The target, a bacterial Roadblock/LAMTOR2 domain-containing protein: MIFDEIVQSAIENVHGGLAAVIMGRDGISLSQFMAENAEVDIETLGIEYANLFAEIGKAAETLGSGSVQEVMLLTDQYQIVIRSINPEYFMALILAPDGNLGKGRFLLRVSIPKILAEL

The starting design, an 81-residue minibinder: SNEEEIRKKIEEVEEQLAEVDVEVEEAFEKYDEAAEALERAGGEDPELKKEVEERKKIGMKPYNTEDKLLKELSELKKQLQ

Predicted complex (target, then binder):
Amino acid sequence: MIFDEIVQSAIENVHGGLAAVIMGRDGISLSQFMAENAEVDIETLGIEYANLFAEIGKAAETLGSGSVQEVMLLTDQYQIVIRSINPEYFMALILAPDGNLGKGRFLLRVSIPKILAEL
Amino acid sequence: SNEEEIRKKIEEVEEQLAEVDVEVEEAFEKYDEAAEALERAGGEDPELKKEVEERKKIGMKPYNTEDKLLKELSELKKQLQ
């Protein structure tokens, strides 16, 4: 499945990559991958990130701010990047605190056209 | 002892990271510009597809350098603990 290759490649090609998902804003996962030694509850985090991304989108609509393209959440446990694919889907990347956020963000960005071509 | 040498190496890596920051920022912008142009053209233009792929290839290089430097920095900081 091309989506499986995309999420796996993203994690395998970034320092500190823990998990990646391609998911609907309704919380239904199209694909997910977790690094071998990562202790991330990817299903729970994916659902919560879908809810969060949807709420941010509602706020942006209410405020007339347009469409949300990217959200970054930096916590003491994780660096999380979420990027919109289209109005229905997003891709998220979860990195360790010492992970390469910049490359992760770039890997997400370059993945979007490939995902769109297969939807 | 060895600690002073390690700290000097850390400073050198951090300086190299600051230099690569400019390159990765530029790489992201150039890729994004090409990808947006392809999208506006309907996603099928072969010349624009080629440009997007080229900017992805070129742009990945400074990110790979950044990866190596961050890994090196992590290892050096472990030596101080």

The site centred on a helical stretch of the target from G102 to A117. It combined hydrophobic side chains (F106, L107, V110) with basic ones (K103, R105, R109, K114), and the target's loop residues H15 and N100 lay at one end. The binder faced it with two helices.

All structures and binding outcomes described here were computational predictions, and none was measured experimentally. Each variant was made from the incumbent, the best design up to that point, and compared with it.

## Variant 1: D32Y and E66K

In the starting binder, D32 on helix 1 formed a salt bridge with target R109, and E66 on helix 2 rested against target N100. Replacing them with tyrosine and lysine was predicted to be strongly deleterious. The variant could not be placed reliably on the target. Removing two acids and adding a base probably suited this positively charged site poorly, although the effects of the two mutations could not be separated.

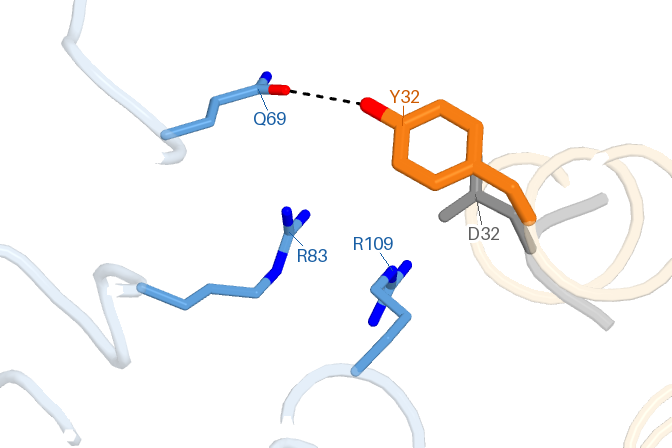
Binder mutation D32Y, with the old side chain in gray, the new one in orange, and target residues Q69, R83 and R109 in blue. These views use one predicted model apiece and draw its polar contacts as dashes; the text goes by what most predictions agree on, which may be fewer bonds.

## Variant 2: F28Q

F28Q put a polar amide on binder helix 1 in place of a ring that lay against target R105, F106 and R109. Predicted affinity fell sharply, and no dependable binding mode emerged. The phenyl ring likely supplied a broad nonpolar face for target F106 and the aliphatic parts of the two arginines, which glutamine could not match.

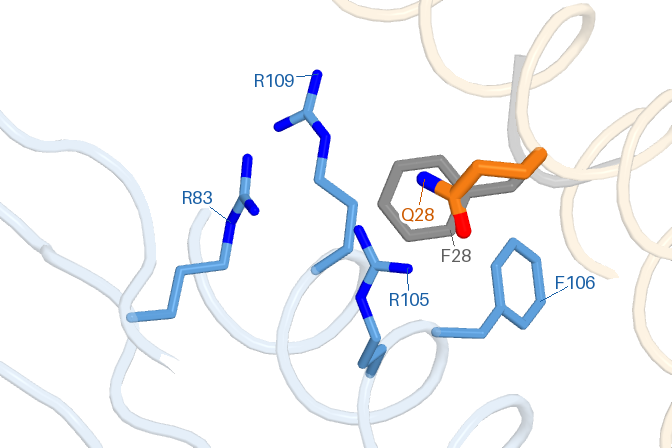
Binder mutation F28Q beside target R83, R105, F106 and R109.

## Variant 3: Y63L

Y63, on binder helix 2, covered target G102, K103 and F106, and was changed to leucine. The mutation was predicted to impair binding severely. Leucine touched the same residues and added a backbone hydrogen bond to target N100, so the contacts alone did not explain the loss. A flat ring may have fitted over the glycine better than a branched side chain did.

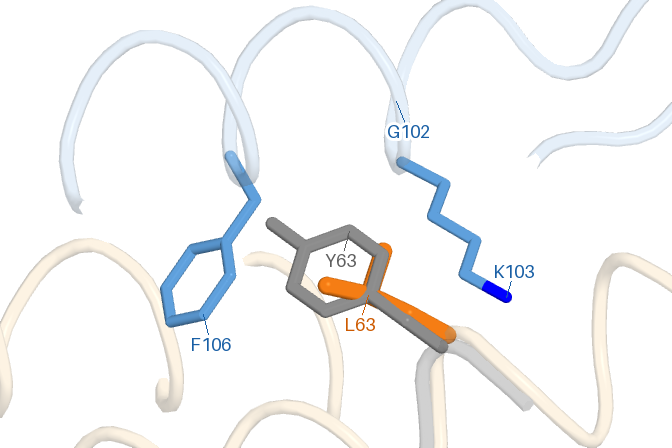
Binder mutation Y63L with target G102, K103 and F106.

## Variant 4: F28W and E66F

This variant enlarged the binder ring that met target R105, F106 and R109, and put phenylalanine in place of the glutamate next to target N100. The pair was predicted to be highly deleterious, leaving the complex too uncertain to interpret. Tryptophan may have been too bulky at position 28, but the loss of the acid at 66 could also have been responsible.

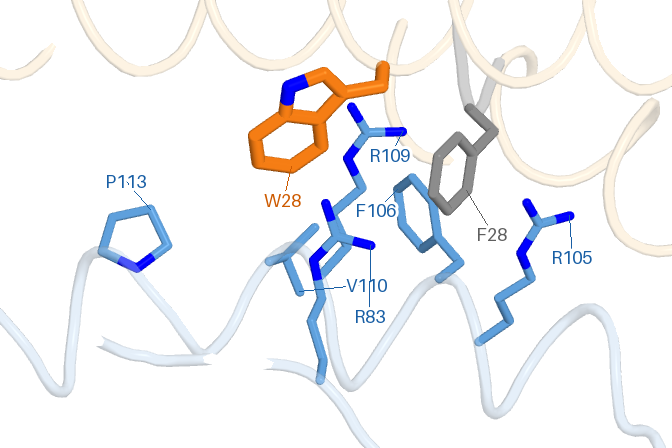
Binder mutation F28W among target residues including R105, F106, R109 and V110.

## Variant 5: Y31Q and E66L

Binder Y31, which lay on helix 1 against target F106, R109 and V110, became glutamine, while E66, beside target N100, became leucine. Predicted affinity dropped steeply, and there was no trustworthy pose to examine. One possible cause was that glutamine left the target's hydrophobic patch poorly covered, with no other residue changed to fill in. A contribution from E66L could not be excluded.

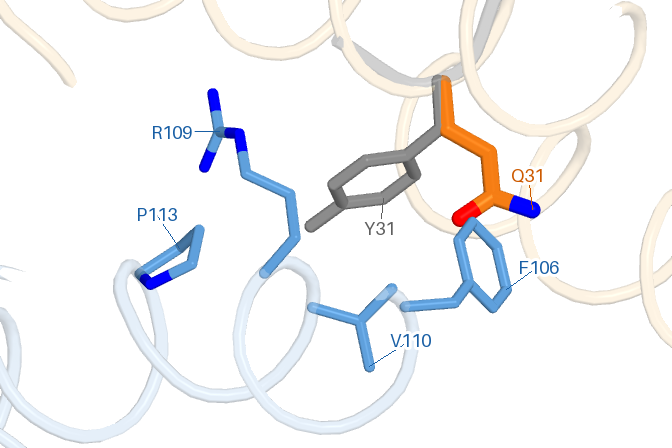
Binder mutation Y31Q, overlaid on the earlier design's pose, with target F106, R109, V110 and P113.

## Variant 6: A35V and D67Y

A35V enlarged a binder helix 1 residue that only grazed target R109. D67Y replaced a well-connected aspartate on helix 2, which made a salt bridge with target K103, hydrogen-bonded to target N100 and the backbone of H15, and packed against H15 and K103. Together they were predicted to impair binding greatly, and the binder's position became uncertain. Disruption of the aspartate's polar network seemed the likelier cause, though the valine was not tested separately.

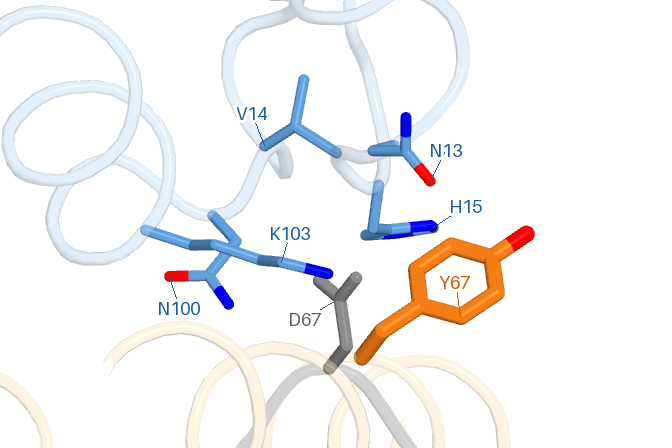
Binder mutation D67Y, overlaid on the earlier design's pose, near target H15, N100 and K103.

## Variant 7: D32F and D67E

Both of the binder's salt-bridging aspartates were changed: D32, the partner of target R109, to phenylalanine, and D67, the partner of target K103, to glutamate. The combination was predicted to be strongly deleterious and gave no credible complex. Phenylalanine could not form a salt bridge, and glutamate's extra methylene may have misplaced its charge. Either could have accounted for the result.

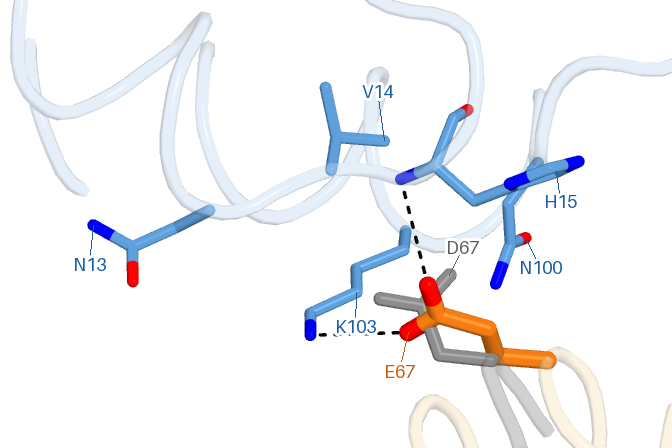
Binder mutation D67E with target N13, V14, H15, N100 and K103.

## Variant 8: D67F

Here binder D67 alone was mutated, exchanging the carboxylate that engaged target H15, N100 and K103 for a phenyl ring. Predicted affinity fell far below the incumbent's, with no reliable placement of the binder. This loss could be assigned to position 67, probably because a nonpolar ring left the target lysine and the nearby hydrogen-bonding groups without their partner.

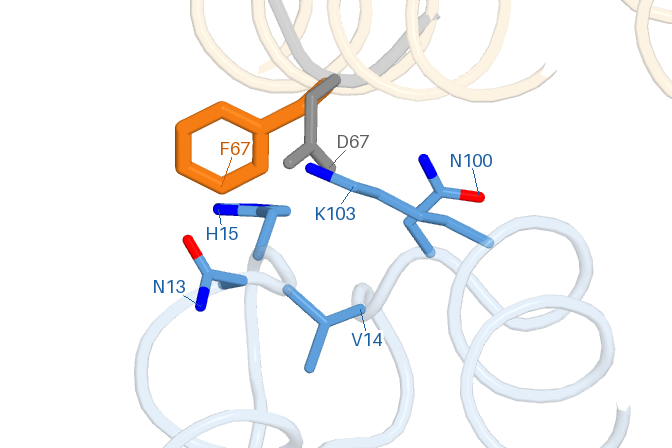
Binder mutation D67F, superimposed on the earlier design's pose, with target H15, N100 and K103.

## Variant 9: D67N

D67N kept the size of the binder residue facing target H15, N100 and K103 while removing its charge. It was predicted to be severely deleterious, and the bound arrangement was again unresolved. Because asparagine is so close to aspartate in shape, the result suggested that a negative charge near target K103 mattered, perhaps along with the carboxylate's ability to accept hydrogen bonds through both oxygens.

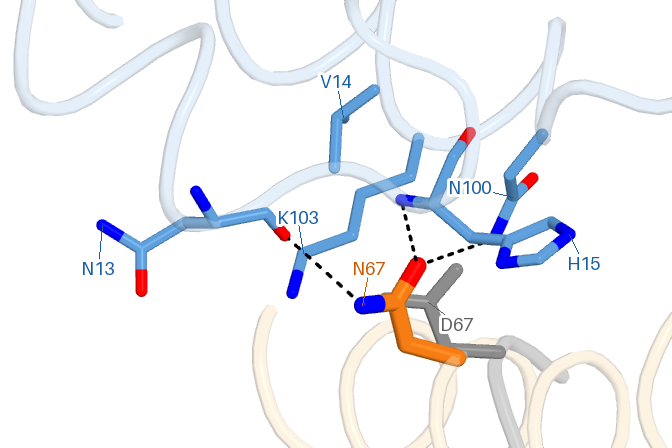
Binder mutation D67N beside target N13, V14, H15, N100 and K103.

## Variant 10: Y63W

Tryptophan replaced the binder tyrosine that lay over target G102, K103 and F106. Predicted affinity fell a long way, so the starting design remained the incumbent. W63 still touched target K103 and F106 but no longer G102. Elsewhere, binder V24 reached target G102, binder D32 gained a salt bridge with target R83, and binder M60 lost contact with target L107. The larger ring may have shifted the binder into a poorer fit.

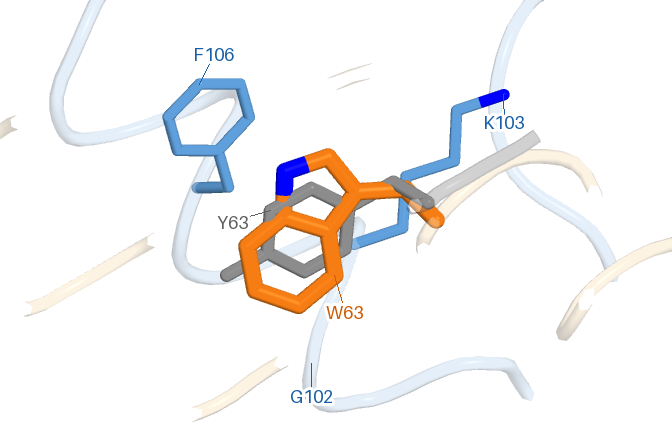
Binder mutation Y63W with target G102, K103 and F106.

## Variant 11: Y31T and K56F

Y31T shortened the binder helix 1 residue that contacted target F106, R109 and V110. On helix 2, K56F replaced a lysine that touched target V110 and sat close to the like charge of target K114. The pair was predicted to be beneficial, and this variant became the incumbent, carrying both mutations forward.

T31 touched only target F106, while F56 spread over target F106, L107 and V110. Binder A35 now packed against target R109 and P113, and binder L38 against P113, although binder E66 stopped packing on target N100. Phenylalanine plausibly relieved charge repulsion and took over coverage of the hydrophobic patch, while the smaller threonine may have let helix 1 settle closer. That would fit variant 5, where Y31 was removed without a ring at 56, but neither mutation could be credited alone.

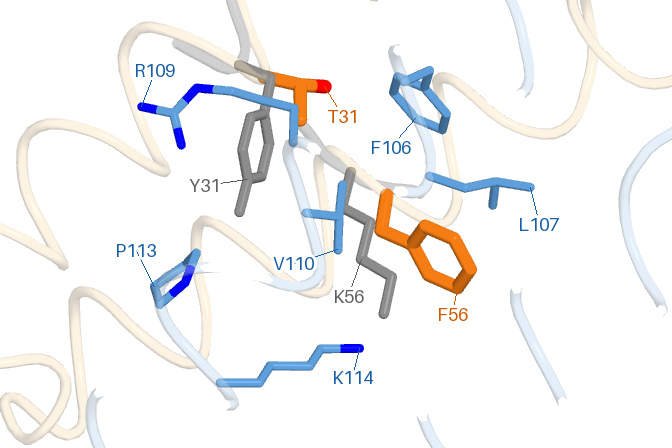
Binder mutations K56F and Y31T with target F106, L107, R109, V110, P113 and K114.

## Variant 12: D32F and D67Y

In the new incumbent, aromatic residues replaced binder D32, still paired with target R109, and D67, still bonded to target H15, N100 and K103. The change was predicted to impair binding heavily, and no convincing pose was found. The remodelled hydrophobic contacts apparently could not make up for removing both acids opposite the target's basic residues.

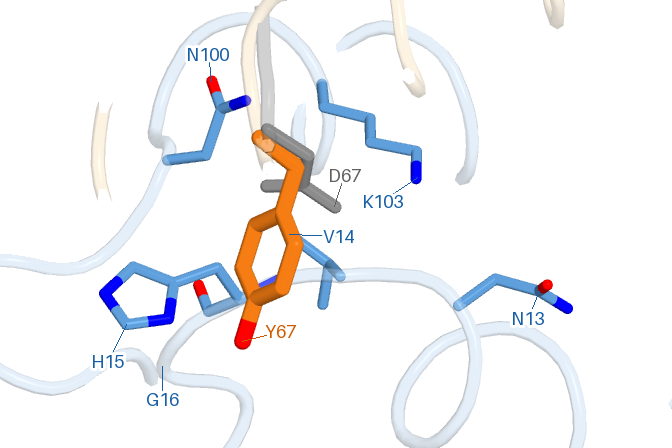
Binder mutation D67Y, placed on the earlier design's pose, with target residues including H15, G16, N100 and K103.

## Variant 13: N64D and D67Y

Binder N64, a helix 2 residue hydrogen-bonded to target K103, became aspartate. One turn along, tyrosine replaced D67 opposite target H15, N100 and K103. The combination was predicted to be neutral, and the incumbent was kept.

D64 packed against target K103 and formed a salt bridge with it. Y67 lay against target H15 and N100 and hydrogen-bonded to H15 and the backbone of target D98. Backbone hydrogen bonds appeared between binder D32 and target R109 and between binder Y63 and target N100. In exchange, binder A35 and K71 lost their packing on target R109 and H15 respectively, and binder E66 lost a hydrogen bond to target N100.

D64 had probably taken over as the charge partner of target K103, freeing position 67 for another role. This remained an inference, because the earlier D67Y variants each carried a different second mutation.

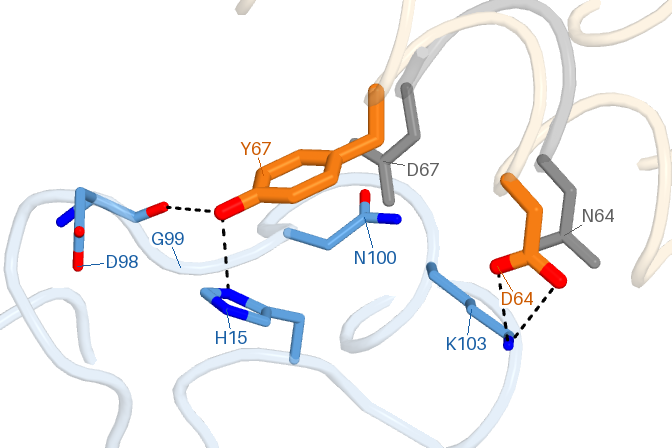
Binder mutations D67Y and N64D, with the old binder overlaid on the new pose, near target H15, D98, G99, N100 and K103.

## Variant 14: N64D

N64D was next made alone, changing the binder amide that hydrogen-bonded to target K103 while leaving D67 in place. Predicted affinity was essentially unchanged, and the mutation was not carried forward. The hydrogen bond became a salt bridge with the same lysine. With binder D67 already pairing that charge, a second carboxylate seemingly added little.

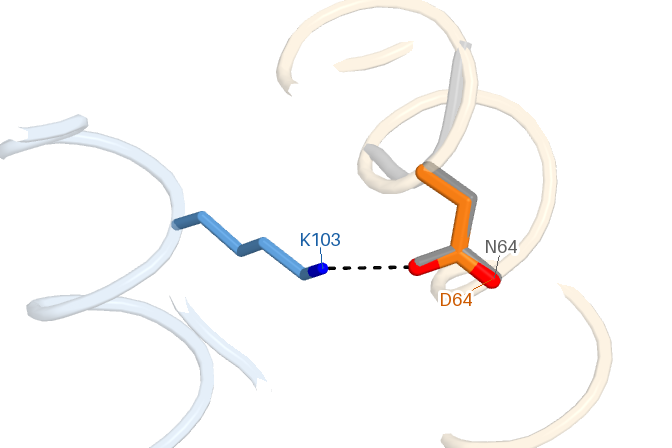
Binder mutation N64D next to target K103.

## Variant 15: F56Y

F56Y added a hydroxyl to the binder ring that rested on target F106, L107 and V110. It was predicted to improve binding, and the variant became the incumbent, now carrying T31 and Y56. Tyrosine kept the contacts with target F106 and V110, lost the one with L107 and showed no new hydrogen bond to the target, so the contacts did not account for the gain. The hydroxyl may have suited a partly solvent-exposed position.

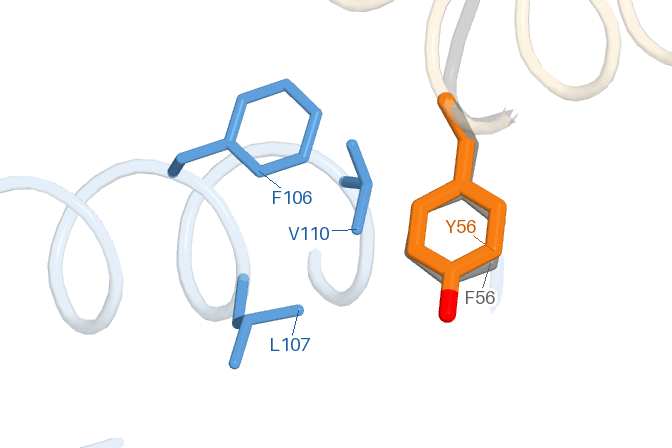
Binder mutation F56Y with target F106, L107 and V110.

## Variant 16: Y63R

Arginine was substituted for binder Y63, which still covered target G102, K103 and F106. The mutation was predicted to be strongly deleterious. R63 nevertheless retained those contacts and added a hydrogen bond to the backbone of target G102. The cost may have come from placing a flexible, positively charged chain beside target K103, where a rigid ring had been.

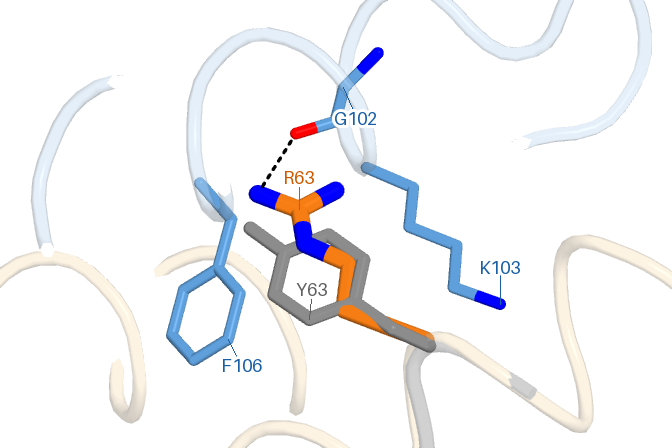
Binder mutation Y63R beside target G102, K103 and F106.

## Variant 17: Y63W

Y63W was made again, now alongside T31 and Y56, at the binder position facing target G102, K103 and F106. Predicted affinity fell steeply. This time tryptophan touched the same residues as tyrosine, and binder M60 gained contact with target L107, so no lost contact explained the drop. Taken with the leucine and arginine results, it suggested that the position depended on tyrosine's particular size and shape.

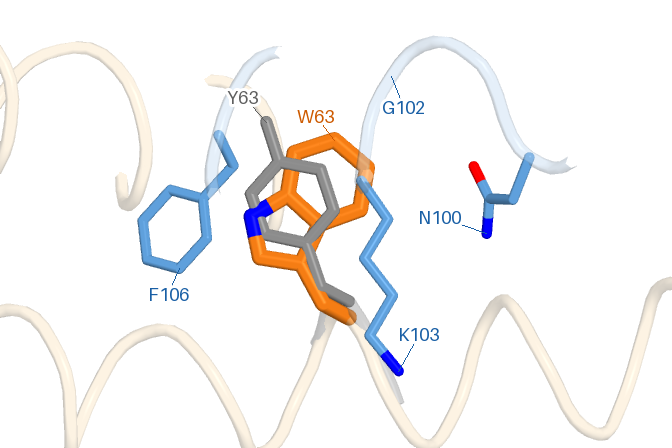
Binder mutation Y63W with target N100, G102, K103 and F106.

## Variant 18: D67Q

D67Q put a longer, uncharged amide in place of the binder aspartate that linked target H15, N100 and K103. It was predicted to impair binding severely, gave no well-defined complex, and left the incumbent unchanged. As with asparagine and phenylalanine, the likely problem was that target K103 lost its acidic partner with no aspartate at binder position 64 to stand in.

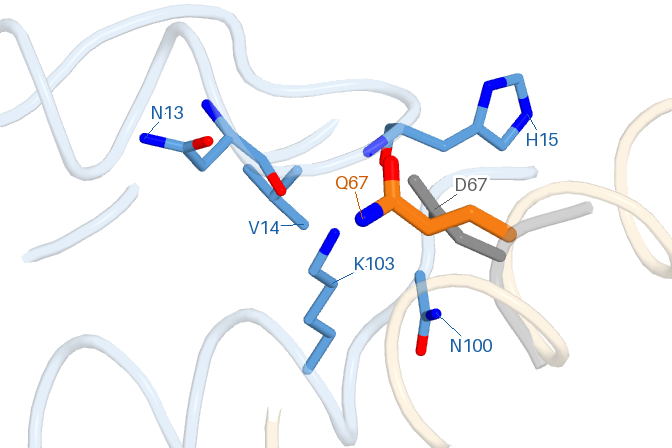
Binder mutation D67Q, overlaid on the earlier design's pose, near target H15, N100 and K103.

## The final design and the target's preferences

The best design overall was variant 15: SNEEEIRKKIEEVEEQLAEVDVEVEEAFEKTDEAAEALERAGGEDPELKKEVEERYKIGMKPYNTEDKLLKELSELKKQLQ

It differed from the start by Y31T and K56Y. Its predicted binding was far better than that of the starting design, and its interface was modelled with confidence.

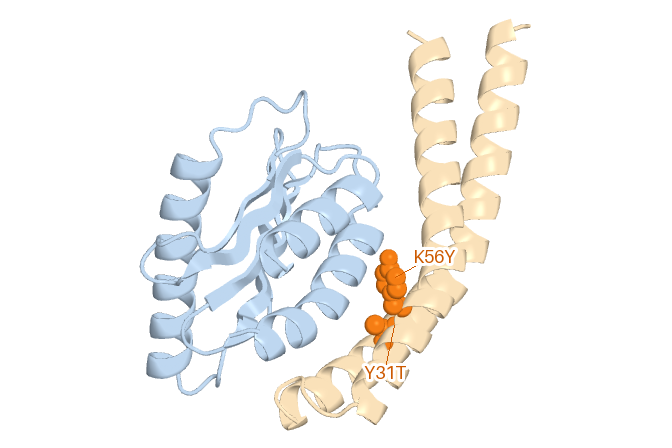
The whole final complex, with the target in pale blue, the binder in pale orange, and the side chains changed by Y31T and K56Y as orange spheres.

The predictions favored a binder that surrounded target F106 from both helices, using F28, T31, Y56, M60 and Y63. Position 28 did best with phenylalanine and position 63 with tyrosine. Over target F106 and V110, an aromatic residue at 56 combined with a small one at 31 was preferred to the original lysine and tyrosine, and tyrosine at 56 was preferred to phenylalanine. Binder A35, L38 and E39 extended the final interface to target P113.

Around that core, the predictions favored acids opposite the target's bases. Target K103 appeared to need a nearby aspartate, supplied by binder D67 or, in the variant with tyrosine there and N64D, by D64. Having both brought no predicted gain. Binder D32 and E39 paired with target R109, and binder E66 hydrogen-bonded to target N100. The evidence for these three was weaker, since D32 and E66 were only changed alongside other mutations and E39 was never varied.

The predictions argued against leaving target K103 without a carboxylate, replacing binder F28 with glutamine, and exchanging binder Y63 for a branched, larger or charged residue, even when its contacts appeared intact. Adding positive charge opposite this basic surface was probably also unfavorable.